# A self-study guide to a helical minibinder and its target

The target offers a mostly helical surface with a greasy centre. Around that centre are charged patches and a loop whose backbone can form hydrogen bonds. It is the YcxB-like protein domain-containing protein from Leptospirillum, and the binder is a 64-residue minibinder made of two helices joined by a long, acidic loop.

Target sequence: MEKERYVLIPDKKGALWSGLFHGSALFMSGILSYEYYGQGHPSVLFYVFFFSFWLALFSGYTSVLNNCLLLTPRSLKSVTTTDKSVILEWKNGDADEIVRKLNFQGGRTILGVWGDTVDKRRVQATIRRNSVTKEQFTKLLKELEGIRDSEKSKN

Starting binder sequence: GPPLEKKADIVLAALAIYFDIQLNGFGYADNDDDDDDDDDDADEDEKAYSIAFFPVLFYVLFSP

Computed backbone of the complex, before any changes:
Amino acid sequence: MEKERYVLIPDKKGALWSGLFHGSALFMSGILSYEYYGQGHPSVLFYVFFFSFWLALFSGYTSVLNNCLLLTPRSLKSVTTTDKSVILEWKNGDADEIVRKLNFQGGRTILGVWGDTVDKRRVQATIRRNSVTKEQFTKLLKELEGIRDSEKSKN
Amino acid sequence: GPPLEKKADIVLAALAIYFDIQLNGFGYADNDDDDDDDDDDADEDEKAYSIAFFPVLFYVLFSP
């Protein structure tokens, strides 16, 4: 009962600009945390910059390697819509099927998709706008609306 | 005041903006009205934020 399968390609331009954006935050927070660490005892500002560095690192990893370049095992390989569900195929070979509480948000740069599997695990995926064609993105959004709205009308 | 404290104030303001953008959806869509924007819309937002942050990064790197 597959309707349409959307295979994602890397968003190299997004990876470049997102990398510079997150990298700037990473360097700024890293340099300041190092400077405040060297003042003899940690201050509140050391901890602010230290944790900001790690948050920027995690956010940069997620945005650049996972979402843009699709280079991690948990990177999304493809999305498949059916009449009532969304199948997420991951690069590590795993697949998750959202069958309940499908929702989504975004559309210009990224599209977030989430919901529950049949075994009640909550799953989430991020799709870069540039990882599909403009036609594919528009069609995918309409299909997601249809599935979400179909579930809501049955409740 | 001392150069480090000035650096910290500027970086804190930049990081506040950085995290605000992250929490409010970096590149969140508002182009549903015309479809005249191509694939470059996603790149244009991230490009603009990166360019805005370069002066701050440069100041931190090359300030004594």
């Amino acid at each position: 009962m597959e309707k349409e399968r959307y295979v994602l390609i890397p968003d190299k331009k997004g990876a470049l600009w997102s990398g510079l954006f997150h990298g700037s935050a990473l360097f700024m927070s890293g340099i300041l945390s190092y400077e405040y660490y060297g003042q003899g005892h940690p201050s509140v500002l050391f901890y602010v910059f230290f944790f900001s560095f790690w948050l920027a690192l995690f956010s940069g990893y997620t945005s650049v390697l996972n979402n843009c370049l699709l280079l991690t095992p948990r990177s999304l390989k493809s999305v498949t819509t059916t009449d009532k569900s969304v199948i997420l195929e991951w690069k590590n070979g795993d697949a998750d099927e959202i069958v309940r509480k499908l929702n989504f948000q975004g559309g210009r740069t990224i599209l977030g998709v989430w919901g529950d599997t049949v075994d009640k695990r909550r799953v989430q995926a991020t799709i870069r706008r540039n990882s599909v064609t403009k036609e594919q993105f528009t069609k995918l959004l309409k299909e997601l609306e249809g599935i979400r709205d179909s579930e809501k009308s049955k409740n | 005041g001392p150069p480090l404290e000035k650096k910290a104030d500027i970086v804190l303001a930049a990081l506040a903006i950085y995290f605000d953008i992250q929490l409010n959806g970096f590149g969140y869509a508002d182009n549903d009205d015309d479809d005249d924007d191509d694939d470059d819309d996603a790149d244009e937002d991230e490009k603009a934020y990166s360019i805005a942050f370069f002066p701050v990064l440069f100041y931190v790197l090359f300030s004594p």

In the starting model, binder helix 1 lays L4, A8, V11, L12, L15 and F19 along target residues such as Y36, M28, L32, F49 and L55. Binder helix 2 places F53, V56, L57, V60 and L61 against target F21, S24, M28, I31 and L32. At the charged end, binder D38, D39, D43, D45 and E46 pair with target K134, R129, K13, R108 and R128.

Each round changes the parent sequence, meaning the best design so far. Structures and binding outcomes alike are computed predictions, and no measurement has confirmed them.

## Round 1: N31S and D40W

Problem: Does the N31S, D40W variant hold on to the target more tightly?

Solution: Seemingly not; its predicted grip stays similar, and the parent sequence is unchanged. Loop residue 31 has no steady target contact as asparagine or as serine. At the start of helix 2, D40 only brushes target K13, while W40 lies against target R129. A large aromatic side chain thus finds a neighbour, but the contact brings no clear predicted benefit.

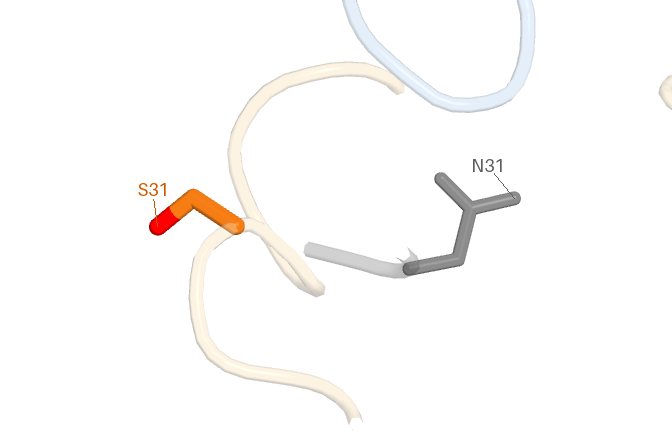
Close-up of N31S, old side chain gray and new one orange, with no target residue (blue) close enough to be drawn. The close-ups each come from a single predicted structure, whose polar contacts are dashed; the text counts only contacts that most of the models share.

## Round 2: V11Y, D39S and L57T

Problem: If V11Y, D39S and L57T went into the binder together, would the complex with the target be more or less stable?

Solution: Much less stable, by prediction, so the parent sequence stays. Before the change, V11 in helix 1 touches target M28, L32 and F49, L57 in helix 2 touches target S24, and D39 forms a salt bridge with target R129. The variant's placement is too uncertain for its new contacts to be read. One plausible inference is that S39 gives up a charge that R129 favors, but the three substitutions cannot be separated.

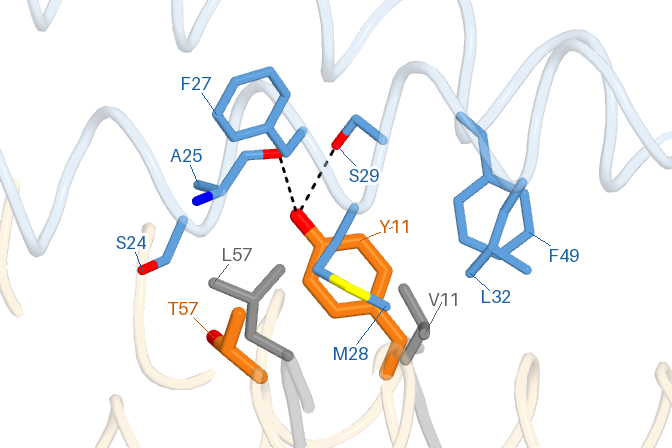
Close-up of V11Y and L57T, with target residues including S24, M28, L32 and F49.

## Round 3: Y28A, N31P and A52L

Problem: Say whether the Y28A, N31P, A52L substitutions tend to improve or spoil binding to the target.

Solution: They seem to do neither, according to the model, and the parent sequence is kept. Y28, in the loop, rests on target Q105, and A28 loses that contact. Residue 31 in the loop and residue 52 in helix 2 have no steady target contact before or after. The Q105 contact may therefore contribute little, though small effects could be cancelling out.

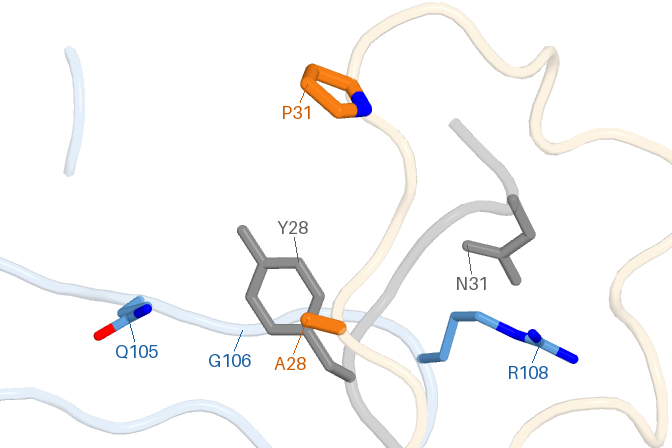
Close-up of Y28A and N31P, with target residues Q105, G106 and R108.

## Round 4: L4W, L57I and V60L

Problem: Does binding survive L4W, L57I and V60L intact?

Solution: No, it is predicted to weaken greatly, and the parent sequence carries on. L4, near the start of helix 1, sits against target E35 and Y36. In helix 2, L57 meets target S24 and V60 meets target I31 and L32. All three replacements are still greasy, so loss of hydrophobic character does not explain the result. Shape or size may matter here, but the model does not settle on a reliable pose that could show how.

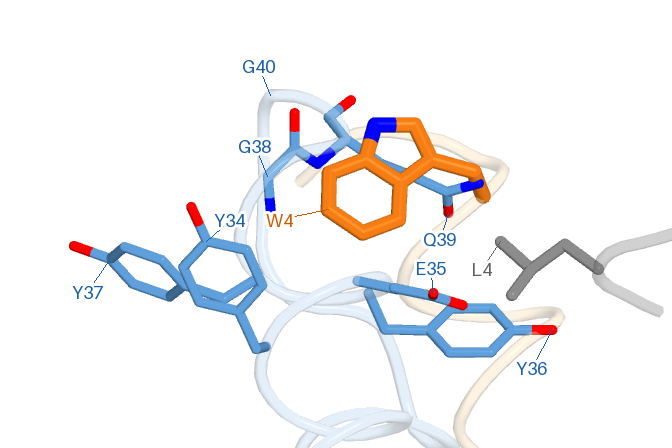
Close-up of L4W, the variant laid onto the earlier design's pose, with target residues including E35, Y36 and Q39.

## Round 5: E46N, L57K and V60F

Problem: Does the E46N, L57K, V60F variant hold on to the target more tightly?

Solution: Seemingly not; its grip is predicted to loosen, and the parent sequence remains. All three positions are in helix 2. E46 had rested on target W17 and S18 and paired with target R128, L57 had touched S24, and V60 had touched I31 and L32. The binder shifts, and none of the three new side chains keeps a steady target contact. D43 also loses its salt bridge with target K13, while Q22 gains a hydrogen bond to target S59. Neutral N46 cannot replace the charge pairing with R128, which probably contributes, but the blame is shared among the edits.

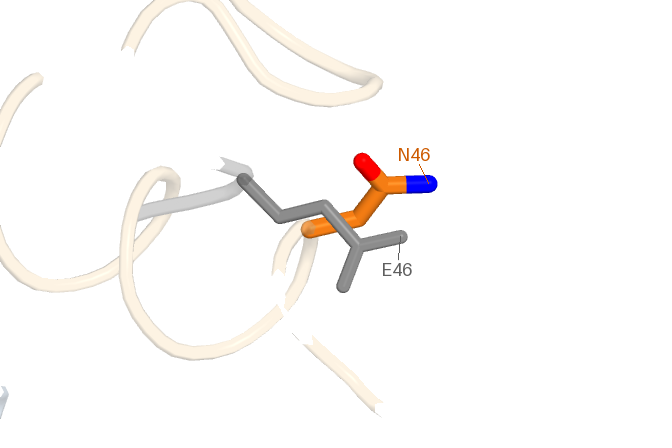
Close-up of E46N, the old binder laid onto the new pose, with no target residue close enough to be drawn.

## Round 6: L12I and D35I

Problem: If L12I and D35I went into the binder, would the complex with the target be more or less stable?

Solution: About equally stable, the prediction says, so the parent sequence does not change. In helix 1, I12 keeps the contact that L12 made with target F49. In the loop, D35 had no steady partner, whereas I35 reaches target G106 and L141. D43 also gains a salt bridge with target R128. These extra contacts bring no visible predicted gain, and they do not explain why.

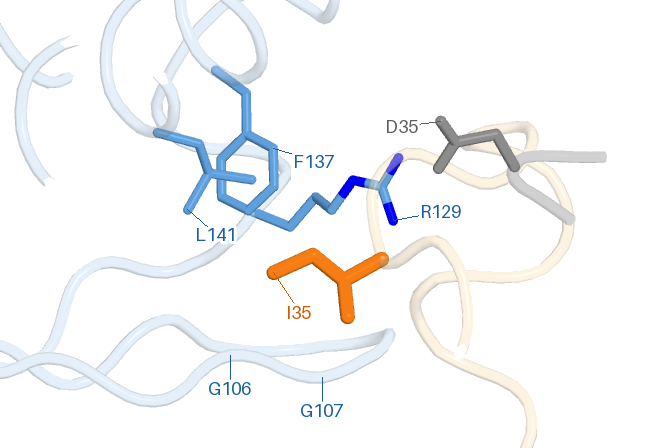
Close-up of D35I, the old binder laid onto the new pose, with target residues including G106, R129 and L141.

## Round 7: A8Y, Y28R and K47I

Problem: Say whether the A8Y, Y28R, K47I substitutions tend to improve or spoil binding to the target.

Solution: They tend to spoil it badly, by prediction, and the parent sequence is retained. Small A8, in helix 1, sits against target Y36 and F49. Y28, in the loop, touches target Q105, and K47, in helix 2, lies on target W17. The variant has no dependable modelled pose. A bulky tyrosine at position 8 may be hard to fit where alanine was in contact, but the other two edits could also be responsible.

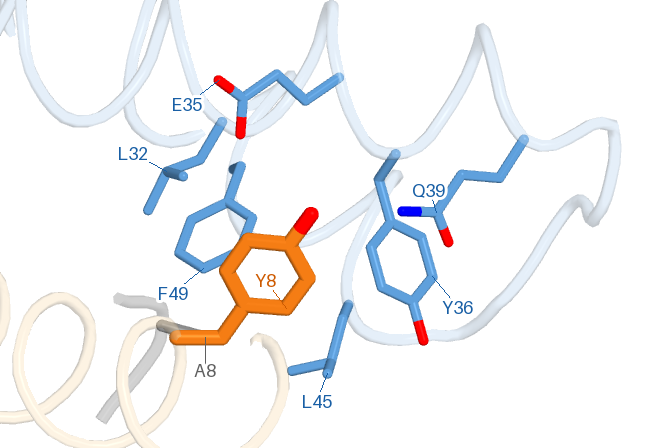
Close-up of A8Y, with target residues including L32, E35, Y36 and F49.

## Round 8: P3A, D32Y and V56I

Problem: Does binding survive P3A, D32Y and V56I intact?

Solution: Yes, and it is predicted to improve. All three substitutions enter the parent sequence. Residue 3, near the start of helix 1, has no steady target contact either way. In the loop, D32 had no steady partner, but Y32 lies against target L141. In helix 2, I56 keeps V56's contact with target M28. The new aromatic contact with a greasy leucine is a reasonable explanation, though the trio was never split.

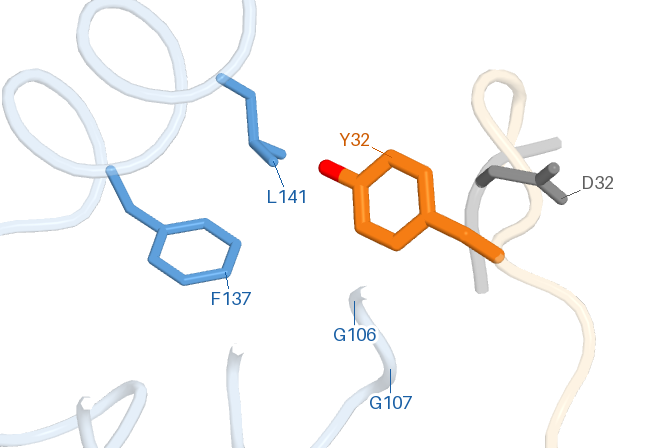
Close-up of D32Y, with target residues G106, G107, F137 and L141.

## Round 9: Q22V, Y28P and D43Y

Problem: Does the Q22V, Y28P, D43Y variant hold on to the target more tightly?

Solution: Seemingly not; its predicted grip stays similar, and the parent sequence from the previous round stands. Residue 22, late in helix 1, makes only slight contact with target F21, H22 and S59 before and after. Y28 had grazed target Q105 and I110, and P28 grazes only Q105. In helix 2, Y43 stays against target K13 and W17, just as D43 did. With these neighbours largely preserved, a similar result is unsurprising.

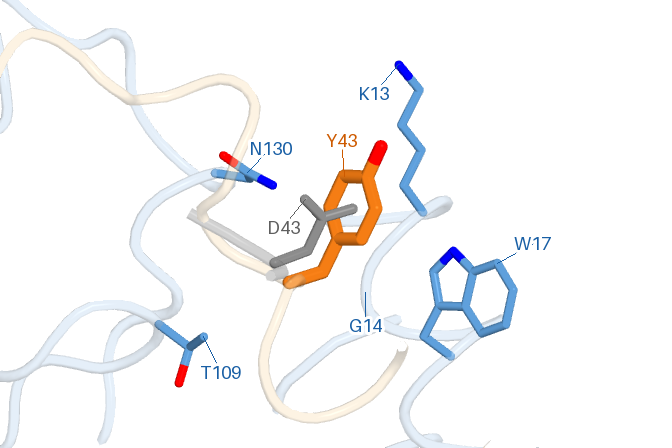
Close-up of D43Y, with target residues including K13, W17 and N130.

## Round 10: D34P, D39E and D43Y

Problem: If D34P, D39E and D43Y went into the binder, would the complex with the target be more or less stable?

Solution: More stable, by prediction, and all three substitutions join the parent sequence. In the loop, P34's backbone now hydrogen-bonds to target K134. At the start of helix 2, E39's backbone does the same with target N130, where D39 had rested on K134. Y43 again lies against target K13 and W17. Nearby, D37 pairs with target R129 and D40 with target K13. The added charge pairing may help. D43Y showed no clear effect in its earlier company, so it may not account for the gain alone.

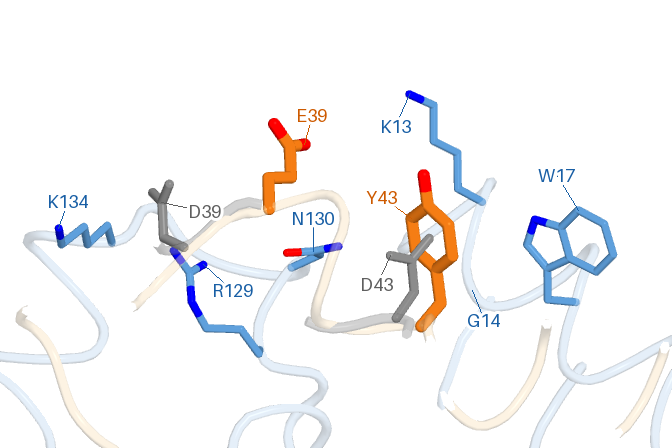
Close-up of D43Y and D39E, with target residues including K13, W17, N130 and K134.

## Round 11: Y28F, E44D and E46H

Problem: Say whether the Y28F, E44D, E46H substitutions tend to improve or spoil binding to the target.

Solution: They tend to spoil it badly, the model predicts, and the parent sequence holds. In the loop, F28 still touches target I110 and G112 but loses the backbone hydrogen bond to Q105. In helix 2, D44 gains a salt bridge with target R128, whereas E44 had only grazed R108. H46 stays on target W17 and S18 and hydrogen-bonds to S18, but E46's salt bridge with R128 is gone. The hydrogen bonds from P34 and E39 and the D40 salt bridge also disappear. Losing these polar links probably hurts, though no single edit can be blamed.

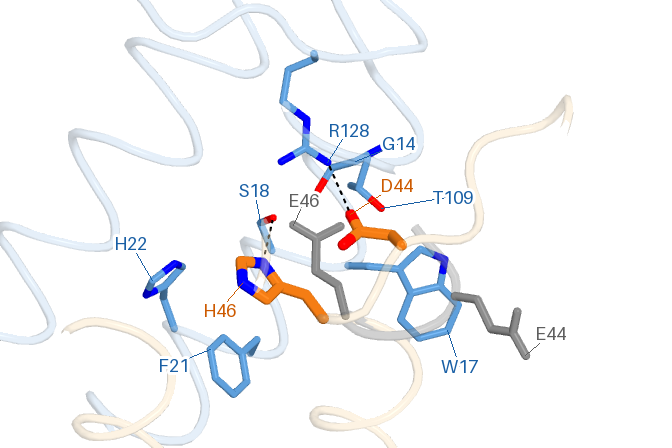
Close-up of E46H and E44D, with target residues including W17, S18, T109 and R128.

## Round 12: N31Q and Y43F

Problem: Does binding survive N31Q and Y43F intact?

Solution: No, it is predicted to weaken, so the parent sequence stays. Loop residue N31 grazes target G106, and Q31 has no steady contact. In helix 2, F43 still lies against target K13 and W17, having lost only tyrosine's hydroxyl. The backbone hydrogen bonds at P34 and E39 vanish, as does the D37 salt bridge with target R129. The polar hydroxyl may be useful at position 43, but N31Q leaves that open.

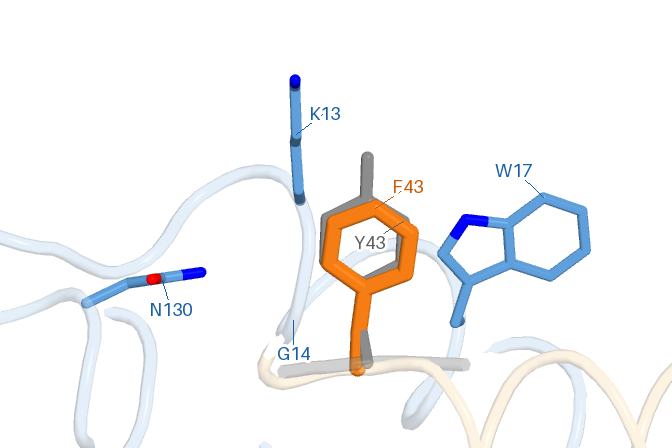
Close-up of Y43F, with target residues K13, G14, W17 and N130.

## Round 13: Y28S and Y32L

Problem: Does the Y28S, Y32L variant hold on to the target more tightly?

Solution: Seemingly not; its grip is predicted to loosen, and the parent sequence is kept. Both residues are in the loop. Y28 had touched target Q105, I110 and G112, with a backbone hydrogen bond to Q105, but S28 has no steady contact. L32 stays against target G107 and L141 and adds G106, but loses F137. Leucine lacks tyrosine's aromatic ring and hydroxyl, which may matter here. A42 also loses its backbone hydrogen bond to target T109.

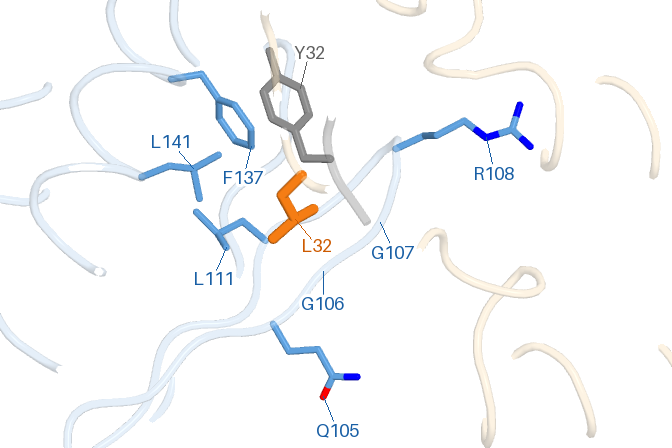
Close-up of Y32L, with target residues including G106, G107, F137 and L141.

## Round 14: L12I, F19E and L57M

Problem: If L12I, F19E and L57M went into the binder, would the complex with the target be more or less stable?

Solution: Much less stable, by prediction, and the parent sequence is unchanged. In helix 1, L12 touches target F49, and F19 touches target S52 and L55. In helix 2, L57 meets target S24, F27 and M28. The model cannot place this variant reliably. A charged glutamate is a poor match for greasy L55, so F19E is a reasonable suspect. L12I looked harmless in other company, but nothing here isolates the cause.

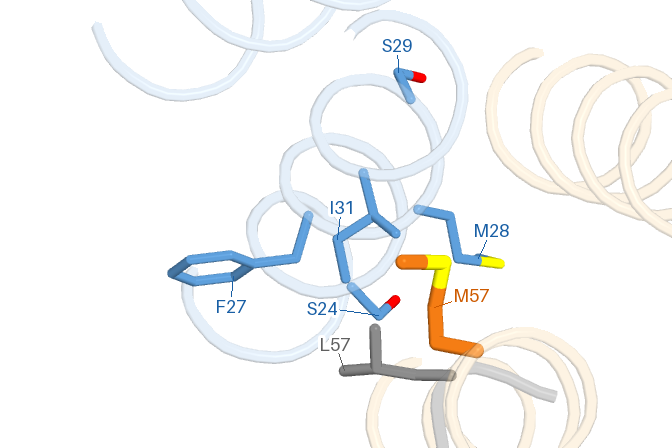
Close-up of L57M, the variant laid onto the earlier design's pose, with target residues including S24, F27 and M28.

## Round 15: L15I and L57Q

Problem: Say whether the L15I, L57Q substitutions tend to improve or spoil binding to the target.

Solution: They tend to spoil it badly, according to the prediction, and the parent sequence remains. L15, in helix 1, sits against target A25 and F49. L57, in helix 2, sits against target S24, F27 and M28. No trustworthy pose emerges for the variant. Polar glutamine suits F27 and M28 less well than leucine does, which may be part of the cause, but L15I cannot be cleared.

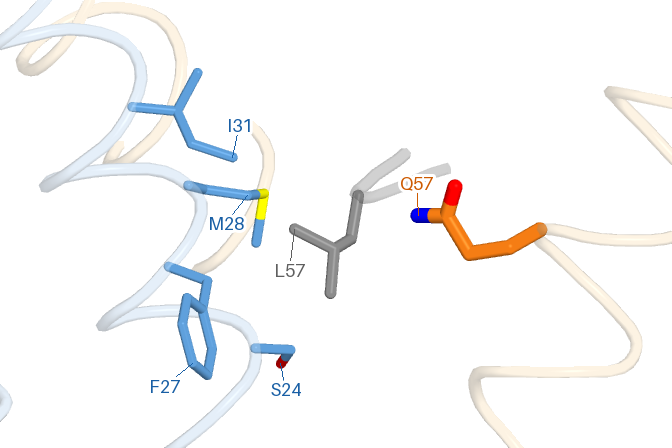
Close-up of L57Q, the variant laid onto the earlier design's pose, with target residues S24, F27, M28 and I31.

## Round 16: E46S, K47T and Y49F

Problem: Does binding survive E46S, K47T and Y49F intact?

Solution: No, it is predicted to weaken greatly, and the parent sequence stays. All three residues are in helix 2. S46 only grazes target W17, S18 and F21, and the salt bridge from E46 to target R128 is lost. T47 stays on W17, and F49 stays on F21. D37 loses its links to target R129 and K134, and P34 its hydrogen bond to K134. Uncharged serine cannot pair with R128, which is the clearest local loss, though the effect is not proven to be its own.

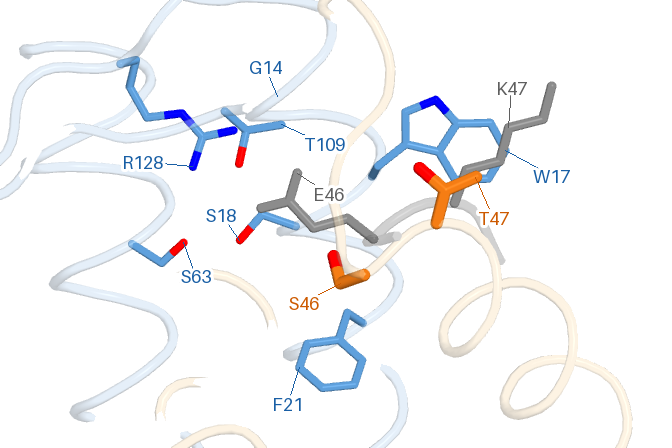
Close-up of E46S and K47T, with target residues including W17, S18, F21 and R128.

## Round 17: Y28A and D41V

Problem: Does the Y28A, D41V variant hold on to the target more tightly?

Solution: Seemingly yes, by prediction, and both substitutions enter the parent sequence. In the loop, A28 gives up Y28's contacts with target Q105, I110 and G112. In helix 2, V41 lies against target R108, which D41 had only grazed. D30 gains backbone hydrogen bonds with target G107 and R108, and Y32 now also touches R129. These new loop contacts may outweigh what Y28 gave up, but the share of each edit is unknown.

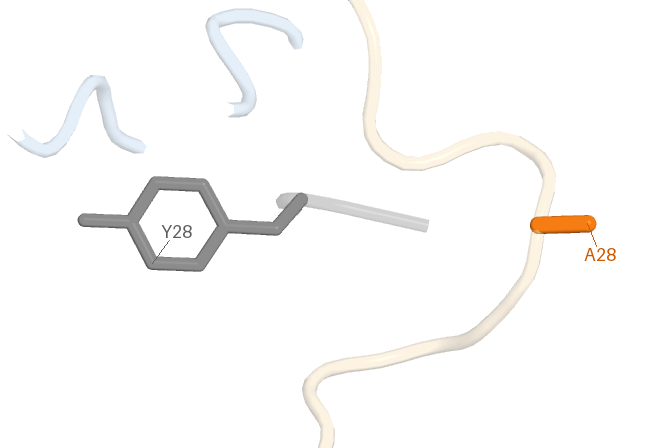
Close-up of Y28A, the old binder laid onto the new pose, with no target residue close enough to be drawn.

## Round 18: L4N, I56F and L57I

Problem: If L4N, I56F and L57I went into the binder, would the complex with the target be more or less stable?

Solution: Much less stable, by prediction, so the parent sequence is kept. In helix 1, N4 only grazes target Y36, where L4 had rested on E35 and Y36. In helix 2, F56 only grazes target M28, while I57 keeps L57's contacts with S24, F27 and M28. D30's backbone hydrogen bonds and Y32's contact with R129 are lost too. Polar N4 is probably a poorer partner for Y36, but the larger F56 may contribute as well.

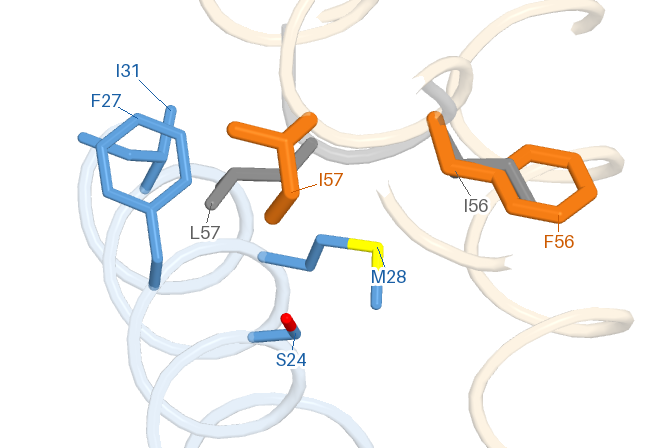
Close-up of L57I and I56F, with target residues S24, F27, M28 and I31.

## The final design

The best design overall is the parent sequence left after round 17. It carries P3A, Y28A, D32Y, D34P, D39E, D41V, D43Y and V56I, and is predicted to bind far better than the starting design.

Final binder sequence: GPALEKKADIVLAALAIYFDIQLNGFGAADNYDPDDDDEDVAYEDEKAYSIAFFPILFYVLFSP

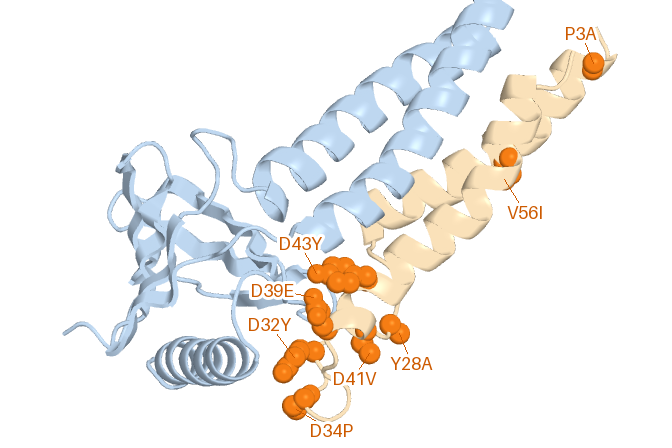
The whole final complex, target pale blue and binder pale orange, with the side chains that differ from the start as orange spheres.

## What this target wants from a binder

The predictions favor a greasy core built from two helices. Helix 1 supplies L4, A8, V11, L12, L15 and F19, and helix 2 supplies F53, I56, L57, V60 and L61. Position 57 deserves the most caution: threonine, isoleucine, lysine, methionine and glutamine all appear only in weakened variants. Other edits were always present, so leucine is the safe choice rather than a proven need. L4, V11 and V60 also changed only in weakened groups, while L12I was tolerated once.

At the charged end, the predictions favor acidic side chains facing target K13, R108, R128 and R129. E46 is the clearest case, since asparagine, histidine and serine each lost the R128 salt bridge in a weakened variant. Not every acid is needed: D43Y and D41V both sit in improved designs.

In the loop, tyrosine at position 32 suits target F137 and L141, and backbone hydrogen bonds to the target accompany the improved designs. Position 28 does not need its aromatic ring, as alanine was neutral in one group and part of a gain in another.

The predictions advise against removing the charge at 46, putting polar or charged groups into the greasy core, or adding bulk there without checking the fit. They also warn against judging by contacts alone, since W40 and I35 both gained neighbours without a clear predicted benefit.